Student: A methionine on SdhE, an FAD assembly factor from Gammaproteobacteria, lies beneath a cluster of leucine and aromatic side chains from a 71-residue minibinder.

The target is: MSDITQYNRLFWHSRRGMLELDLLLLPFLEEVYRDLPAEDQKRYEQLLTCEDTDMFEWFMQRSQPKDPELRRIVELIIKHAGPV

The starting binder is: SRYEELKRMSDEAIRDQGRFNAEFAEKVKAAPDSGGVSPREMRWFLIQNALFRSYNLLLKREMAAAAAAEQ

Folding the sequences together gives this model.
């Protein structure tokens, strides 16, 4: 396989195999990620290292990440997916 | 017990899903001429219901496992 661009690498990590998570992460990656400040881009990359079940509960808003860095990026993703 | 914890989580998730869906229905009624809701609101509704459905199925499966383990 030839070199994978940063976007392609993130796409592979963003695709979780759970429809629910893919519906949140992939549109955010495609539509928002490139325009984020570098600090928020790093937060997104950190989020991708988390377990799917943790992200699941965060995106349902039944719990919040204990790490403030993760909390910020989860909020940004919800803001993008949500009505306002 | 583990089963009782899972049941509380399941009952709360079912109530939360019902509340969310009722709130969405009110938005649809309040804006009949615009088709009810925006594409972003419809997307959010579909995402949340997919999350609730899968979470409720997971909890049902975990409750069955917990009940079997406690026999």
């Amino acid at each position: 396989m030839s070199d994978i661009t940063q976007y392609n690498r993130l796409f592979w990590h963003s695709r979780r195999g759970m429809l629910e998570l893919d519906l949140l992460l992939l549109p955010f990656l495609e539509e928002v990620y490139r325009d984020l400040p570098a600090e928020d881009q790093k937060r997104y990359e950190q989020l991708l290292t988390c377990e799917d079940t943790d992200m699941f509960e965060w995106f349902m808003q039944r719990s919040q990440p204990k790490d403030p860095e993760l909390r910020r990026i989860v909020e940004l993703i919800i803001k993008h997916a949500g009505p306002v | 017990s583990r089963y009782e914890e899972l049941k509380r989580m399941s009952d709360e998730a079912i109530r939360d899903q019902g509340r969310f869906n009722a709130e969405f229905a009110e938005k649809v009624k309040a804006a009949p001429d615009s088709g009810g809701v925006s594409p972003r609101e419809m997307r959010w509704f579909l995402i949340q219901n997919a999350l609730f459905r899968s979470y409720n199925l997971l909890l049902k499966r975990e409750m069955a496992a917990a009940a079997a383990a406690e026999q």

How are swaps in this binder judged?

Tutor: Each step is compared with the current lead, the best design so far. All structures and effects on binding come from computational prediction, not from laboratory measurement.

Student: The first swap is tryptophan 44 to methionine, in the binder's second helix. Trp44 rests against the target's Ile78, Ala81, Gly82 and Pro83. What happens?

Tutor: Computed binding goes down, and no reliable binding pose emerges. A flexible methionine probably cannot cover this patch as the broad ring does.

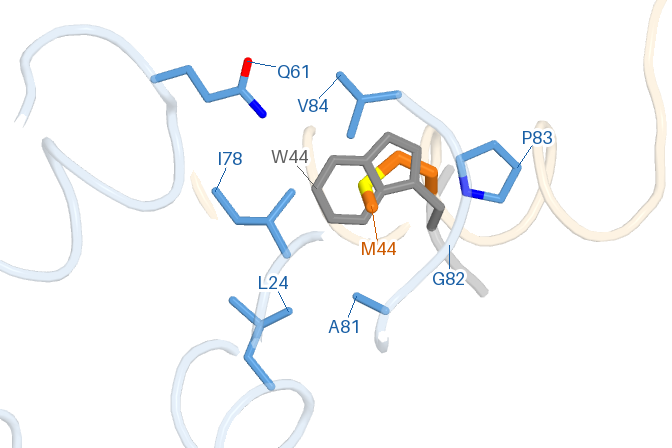
Tryptophan 44 to methionine near Ile78 and Pro83, with the old side chain gray, the new one orange and target residues blue. Only one of the repeated predictions is pictured each time, with dashes for its possible hydrogen bonds; a bond that most other predictions lack is treated as absent in the text.

Student: What about tyrosine 55 to valine? Farther along that helix, Tyr55 touches the target's Met60 and Arg62.

Tutor: It is predicted to be tolerated, though it is not kept. Valine contacts the target's Phe56 and Met60, suggesting that a smaller nonpolar group suffices.

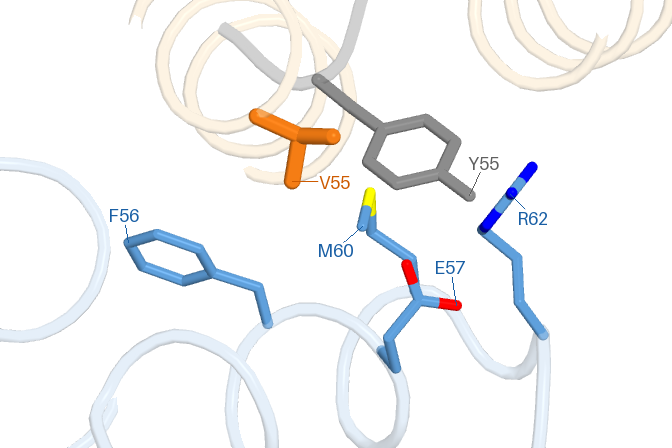
Tyrosine 55 to valine, beside target Phe56, Met60 and Arg62.

Student: And tyrosine 55 to glutamine, at the same spot?

Tutor: That is predicted to be damaging, and the binder's placement becomes uncertain. Given the valine result, lost hydrophobic character is a likelier cause than the lost ring.

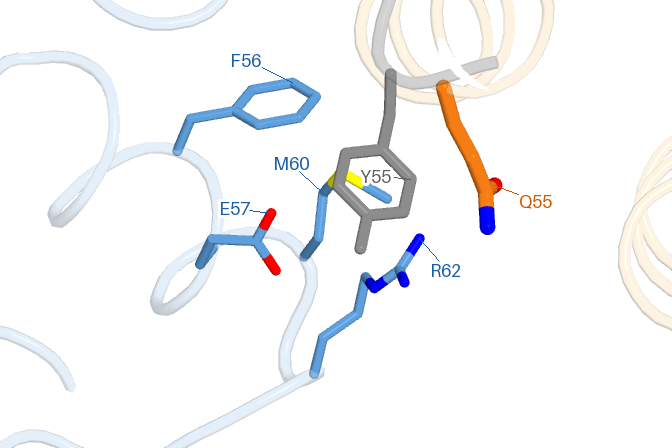
Tyrosine 55 to glutamine, beside target Phe56, Met60 and Arg62.

Student: Next is leucine 57 to arginine, a second-helix position without lasting target contact.

Tutor: The modelled interface improves, making this the current lead. Arginine has no steady partner either, but binder Leu51 gains target Leu24, while binder Tyr55 loses target Arg62. These shifts do not clearly explain the gain.

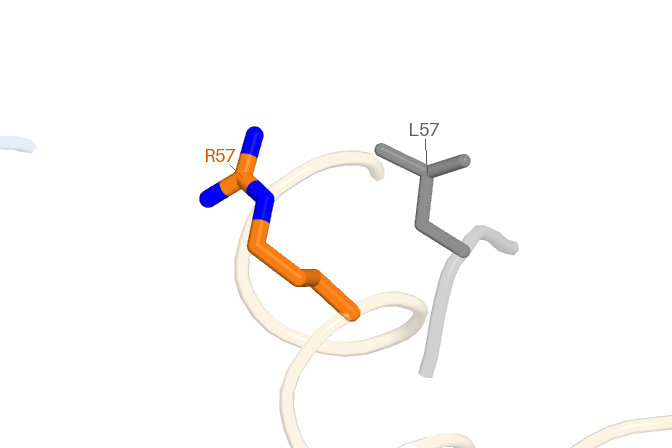
Leucine 57 to arginine, with no target residue nearby.

Student: How does alanine 65 to glutamate fare? Ala65, late in that helix, also lacks a steady target contact.

Tutor: It is predicted to be advantageous and joins Arg57 in the current lead. Glutamate stays clear of the target, although binder Arg43 now leans on target Ala81. Any effect is presumably indirect.

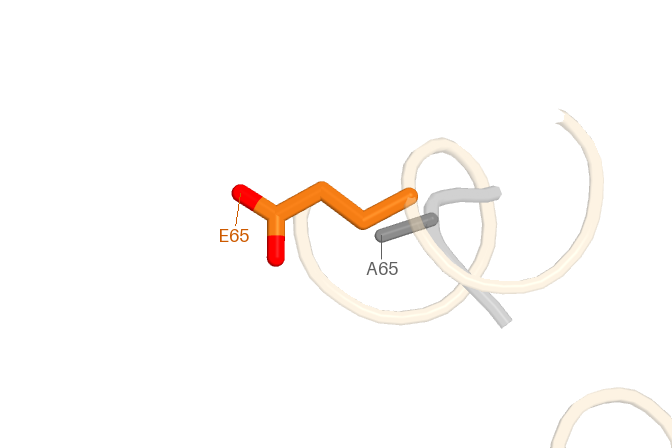
Alanine 65 to glutamate, with no target residue nearby.

Student: In the first helix, Asp16 forms a salt bridge with the target's Arg62. What does aspartate 16 to glutamate do?

Tutor: It is predicted to destabilize the complex greatly, leaving no dependable pose. The charge is unchanged, so the longer side chain may spoil the bridge's geometry.

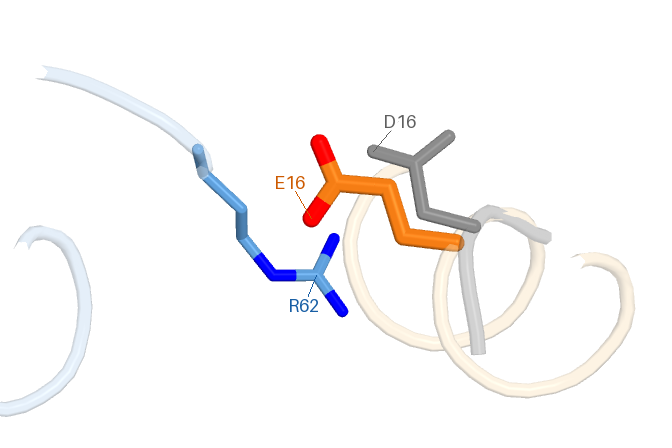
Aspartate 16 to glutamate, overlaid on the earlier pose beside target Arg62.

Student: Then serine 54 to histidine, in the second helix, where serine lies against the target's Glu20 and Phe56?

Tutor: Computed binding goes down sharply. Histidine keeps those neighbours, hydrogen-bonds to Glu20 and reaches target Met18, but binder Leu58 loses target Thr53. The ring may wedge the helix away despite its added contacts.

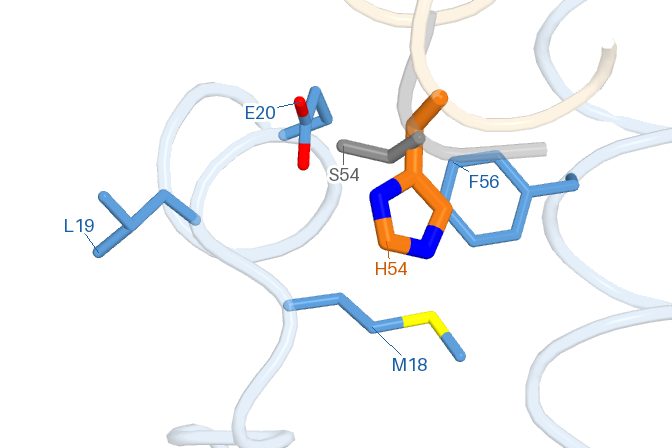
Serine 54 to histidine, among target Met18, Glu20 and Phe56.

Student: What of leucine 51 to tyrosine? Leu51 sits mid-helix among the target's Glu20, Leu24, Phe56, Phe59 and Met60.

Tutor: This variant is expected to be a much weaker binder, and it cannot be placed reliably. The largely nonpolar pocket probably cannot accommodate a bigger ring with a hydroxyl.

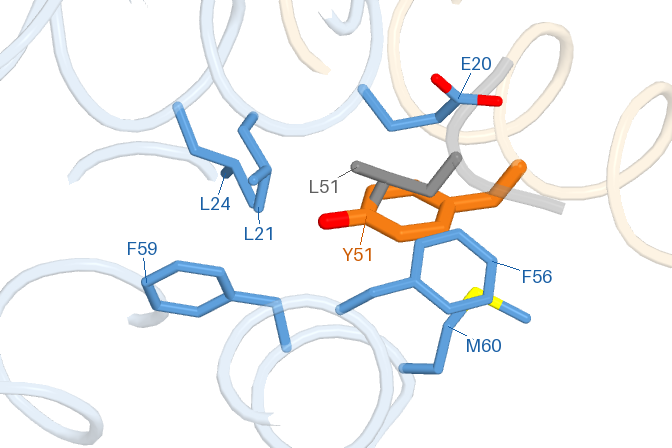
Leucine 51 to tyrosine, among target Leu24, Phe56, Phe59 and Met60.

Student: And arginine 40 to isoleucine? Early in the second helix, Arg40 hydrogen-bonds to the backbone of target Lys79, His80 and Gly82, and touches Pro83.

Tutor: The modelled interface deteriorates severely, with no convincing pose. Arginine likely caps the exposed carbonyls where a target helix ends, which a hydrocarbon side chain cannot do.

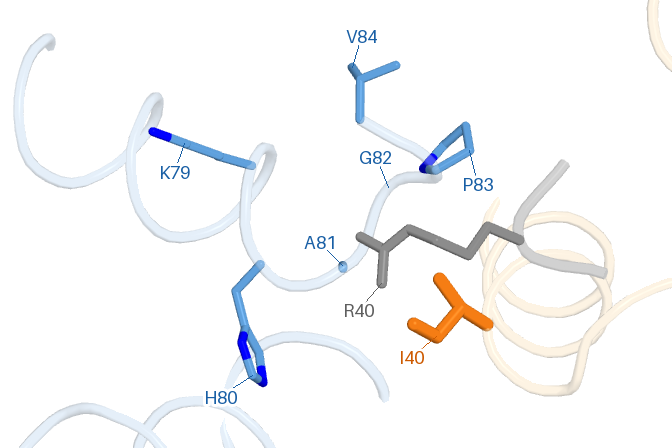
Arginine 40 to isoleucine, near target Lys79, His80 and Gly82.

Student: The next step is alanine 50 to leucine, where the second helix meets the target's Glu20.

Tutor: Computed binding is about unchanged, so the current lead stands. Leucine touches target Leu19 instead, while binder Arg43 loses its hydrogen bond to target His80 and binder Leu58 leaves target Thr53. Gains and losses may cancel.

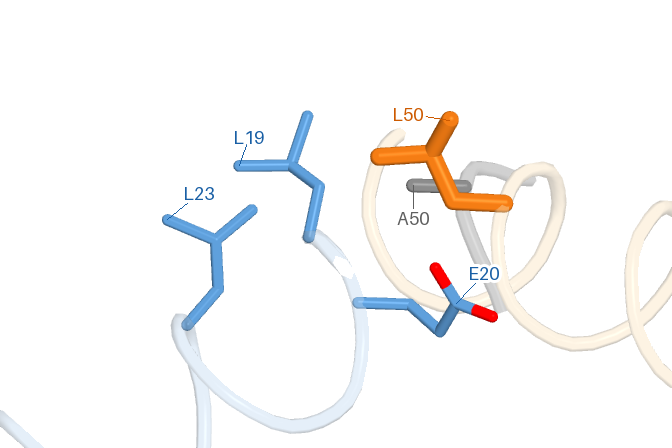
Alanine 50 to leucine, beside target Leu19, Glu20 and Leu23.

Student: What about glutamate 41 to isoleucine? Glu41, early in the same helix, only grazes the target's Pro83.

Tutor: It is predicted to destabilize the complex. Isoleucine brushes Pro83 just as lightly, so the contacts offer no explanation.

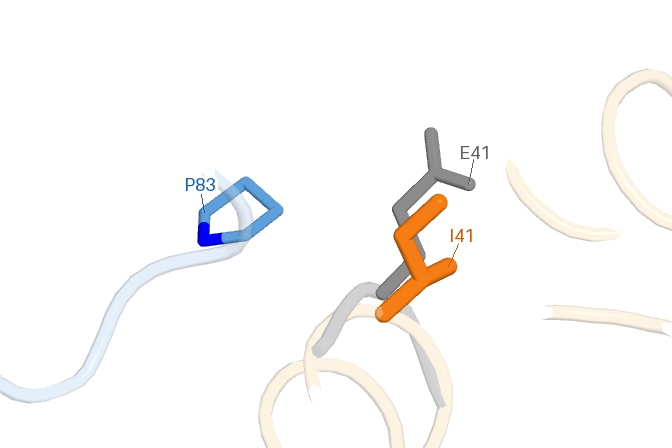
Glutamate 41 to isoleucine, near target Pro83.

Student: And leucine 58 to glutamate? Farther down that helix, Leu58 leans on the target's Thr53.

Tutor: That swap is predicted to be highly damaging, and no trustworthy pose results. Partly burying a charge in place of a nonpolar contact is probably costly.

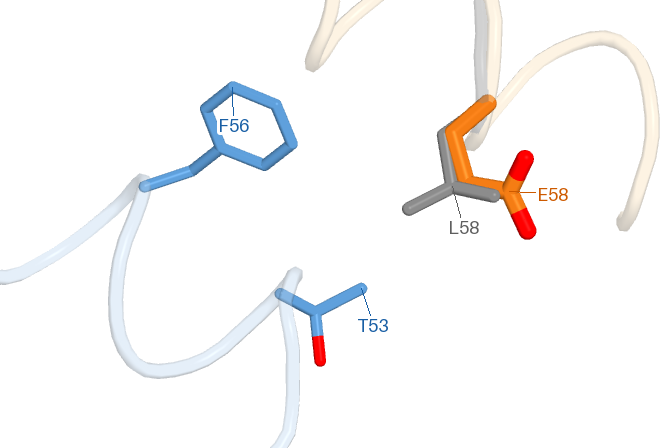
Leucine 58 to glutamate, overlaid on the earlier pose beside target Thr53 and Phe56.

Student: How about leucine 51 to alanine, in the pocket lined by the target's Leu24, Phe56, Phe59 and Met60?

Tutor: Computed binding drops steeply, and the binder's position is unresolved. Alanine likely leaves a cavity. Together with tyrosine, it suggests a pocket sized for leucine.

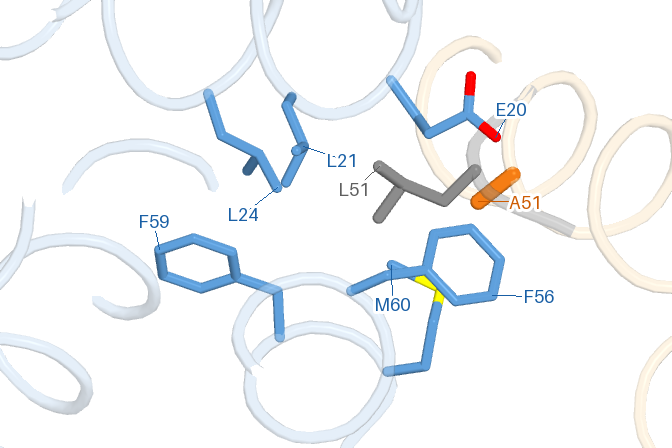
Leucine 51 to alanine, among target Leu24, Phe56, Phe59 and Met60.

Student: What does methionine 9 to lysine do? Met9, in the first helix, just brushes the target's Glu57.

Tutor: It is predicted to stabilize the complex greatly, and joins Arg57 and Glu65 in the current lead. Lysine forms a salt bridge with target Glu57, so charge pairing plausibly turns a marginal contact into a useful one.

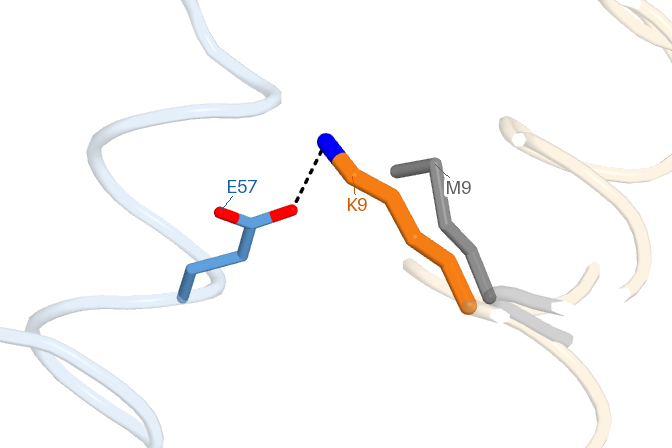
Methionine 9 to lysine, beside target Glu57.

Student: On this lead comes serine 54 to histidine. Ser54 now hydrogen-bonds to the target's Glu20 and touches Phe56.

Tutor: The modelled interface again deteriorates badly, this time without a credible pose. Space here appears tight in both backgrounds.

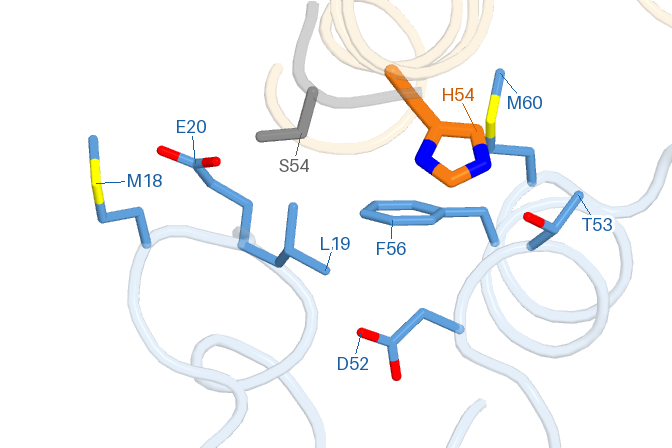
Serine 54 to histidine, overlaid on the earlier pose near target Glu20 and Phe56.

Student: And arginine 40 to histidine? Arg40 still bonds to the target backbone at Lys79, His80 and Gly82, and lies against Pro83 and Val84.

Tutor: A far weaker binder is expected. Histidine merely skims Pro83 and Val84, probably being too short to reach those backbone groups.

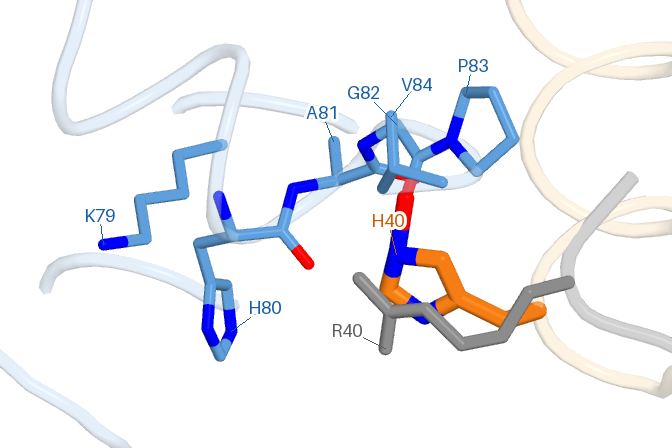
Arginine 40 to histidine, near target His80, Pro83 and Val84.

Student: What about arginine 40 to valine, starting from those same contacts?

Tutor: Computed binding goes down heavily. Valine retains only Pro83, and binder Arg43 also loses its hydrogen bond to target His80. Every swap tried here points to a need for arginine's reach and hydrogen-bond donors.

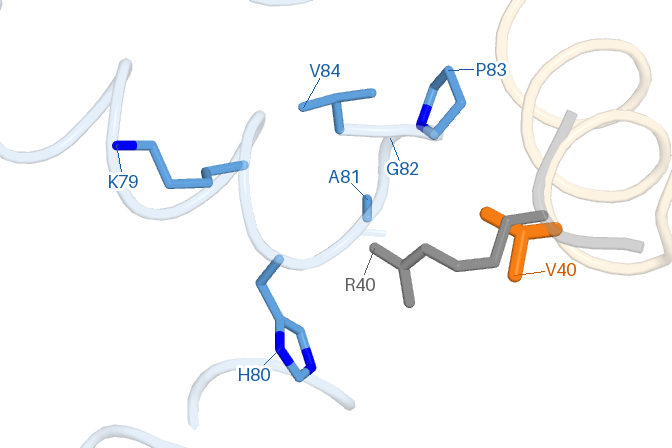
Arginine 40 to valine, near target His80, Gly82 and Pro83.

Student: Which design comes out best overall?

Tutor: The one combining leucine 57 to arginine, alanine 65 to glutamate and methionine 9 to lysine. It is expected to be a much stronger binder than the start, and its interface is modelled with confidence.

Its sequence is: SRYEELKRKSDEAIRDQGRFNAEFAEKVKAAPDSGGVSPREMRWFLIQNALFRSYNRLLKREMAEAAAAEQ

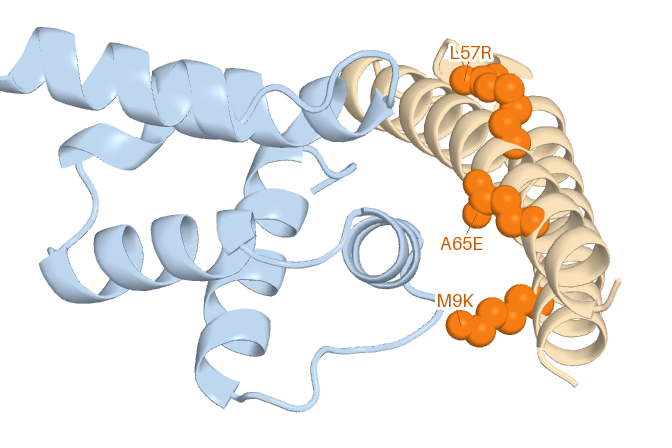
The final complex, with the target pale blue, the binder pale orange and the changed side chains as orange spheres.

Student: So what does this target want from a binder?

Tutor: The predictions favor a closely fitted hydrophobic face on the second helix. Binder Leu51 fills the pocket by target Phe56, Phe59 and Met60, and binder Trp44 covers the patch around target Ile78 and Pro83. Position 55 takes tyrosine or valine, and leucine suits position 58.

Around that face, they favor well-placed polar groups: binder Arg40 at the target backbone near His80, a small serine at binder position 54 beside target Glu20, binder Asp16 facing target Arg62, and binder Lys9 facing target Glu57. The binder's Arg57 and Glu65 also help computed binding, for reasons that remain unclear.

The predictions argue against resizing Leu51, replacing Arg40, slimming Trp44, lengthening Asp16, crowding position 54, or placing isoleucine at 41, glutamine at 55 or glutamate at 58.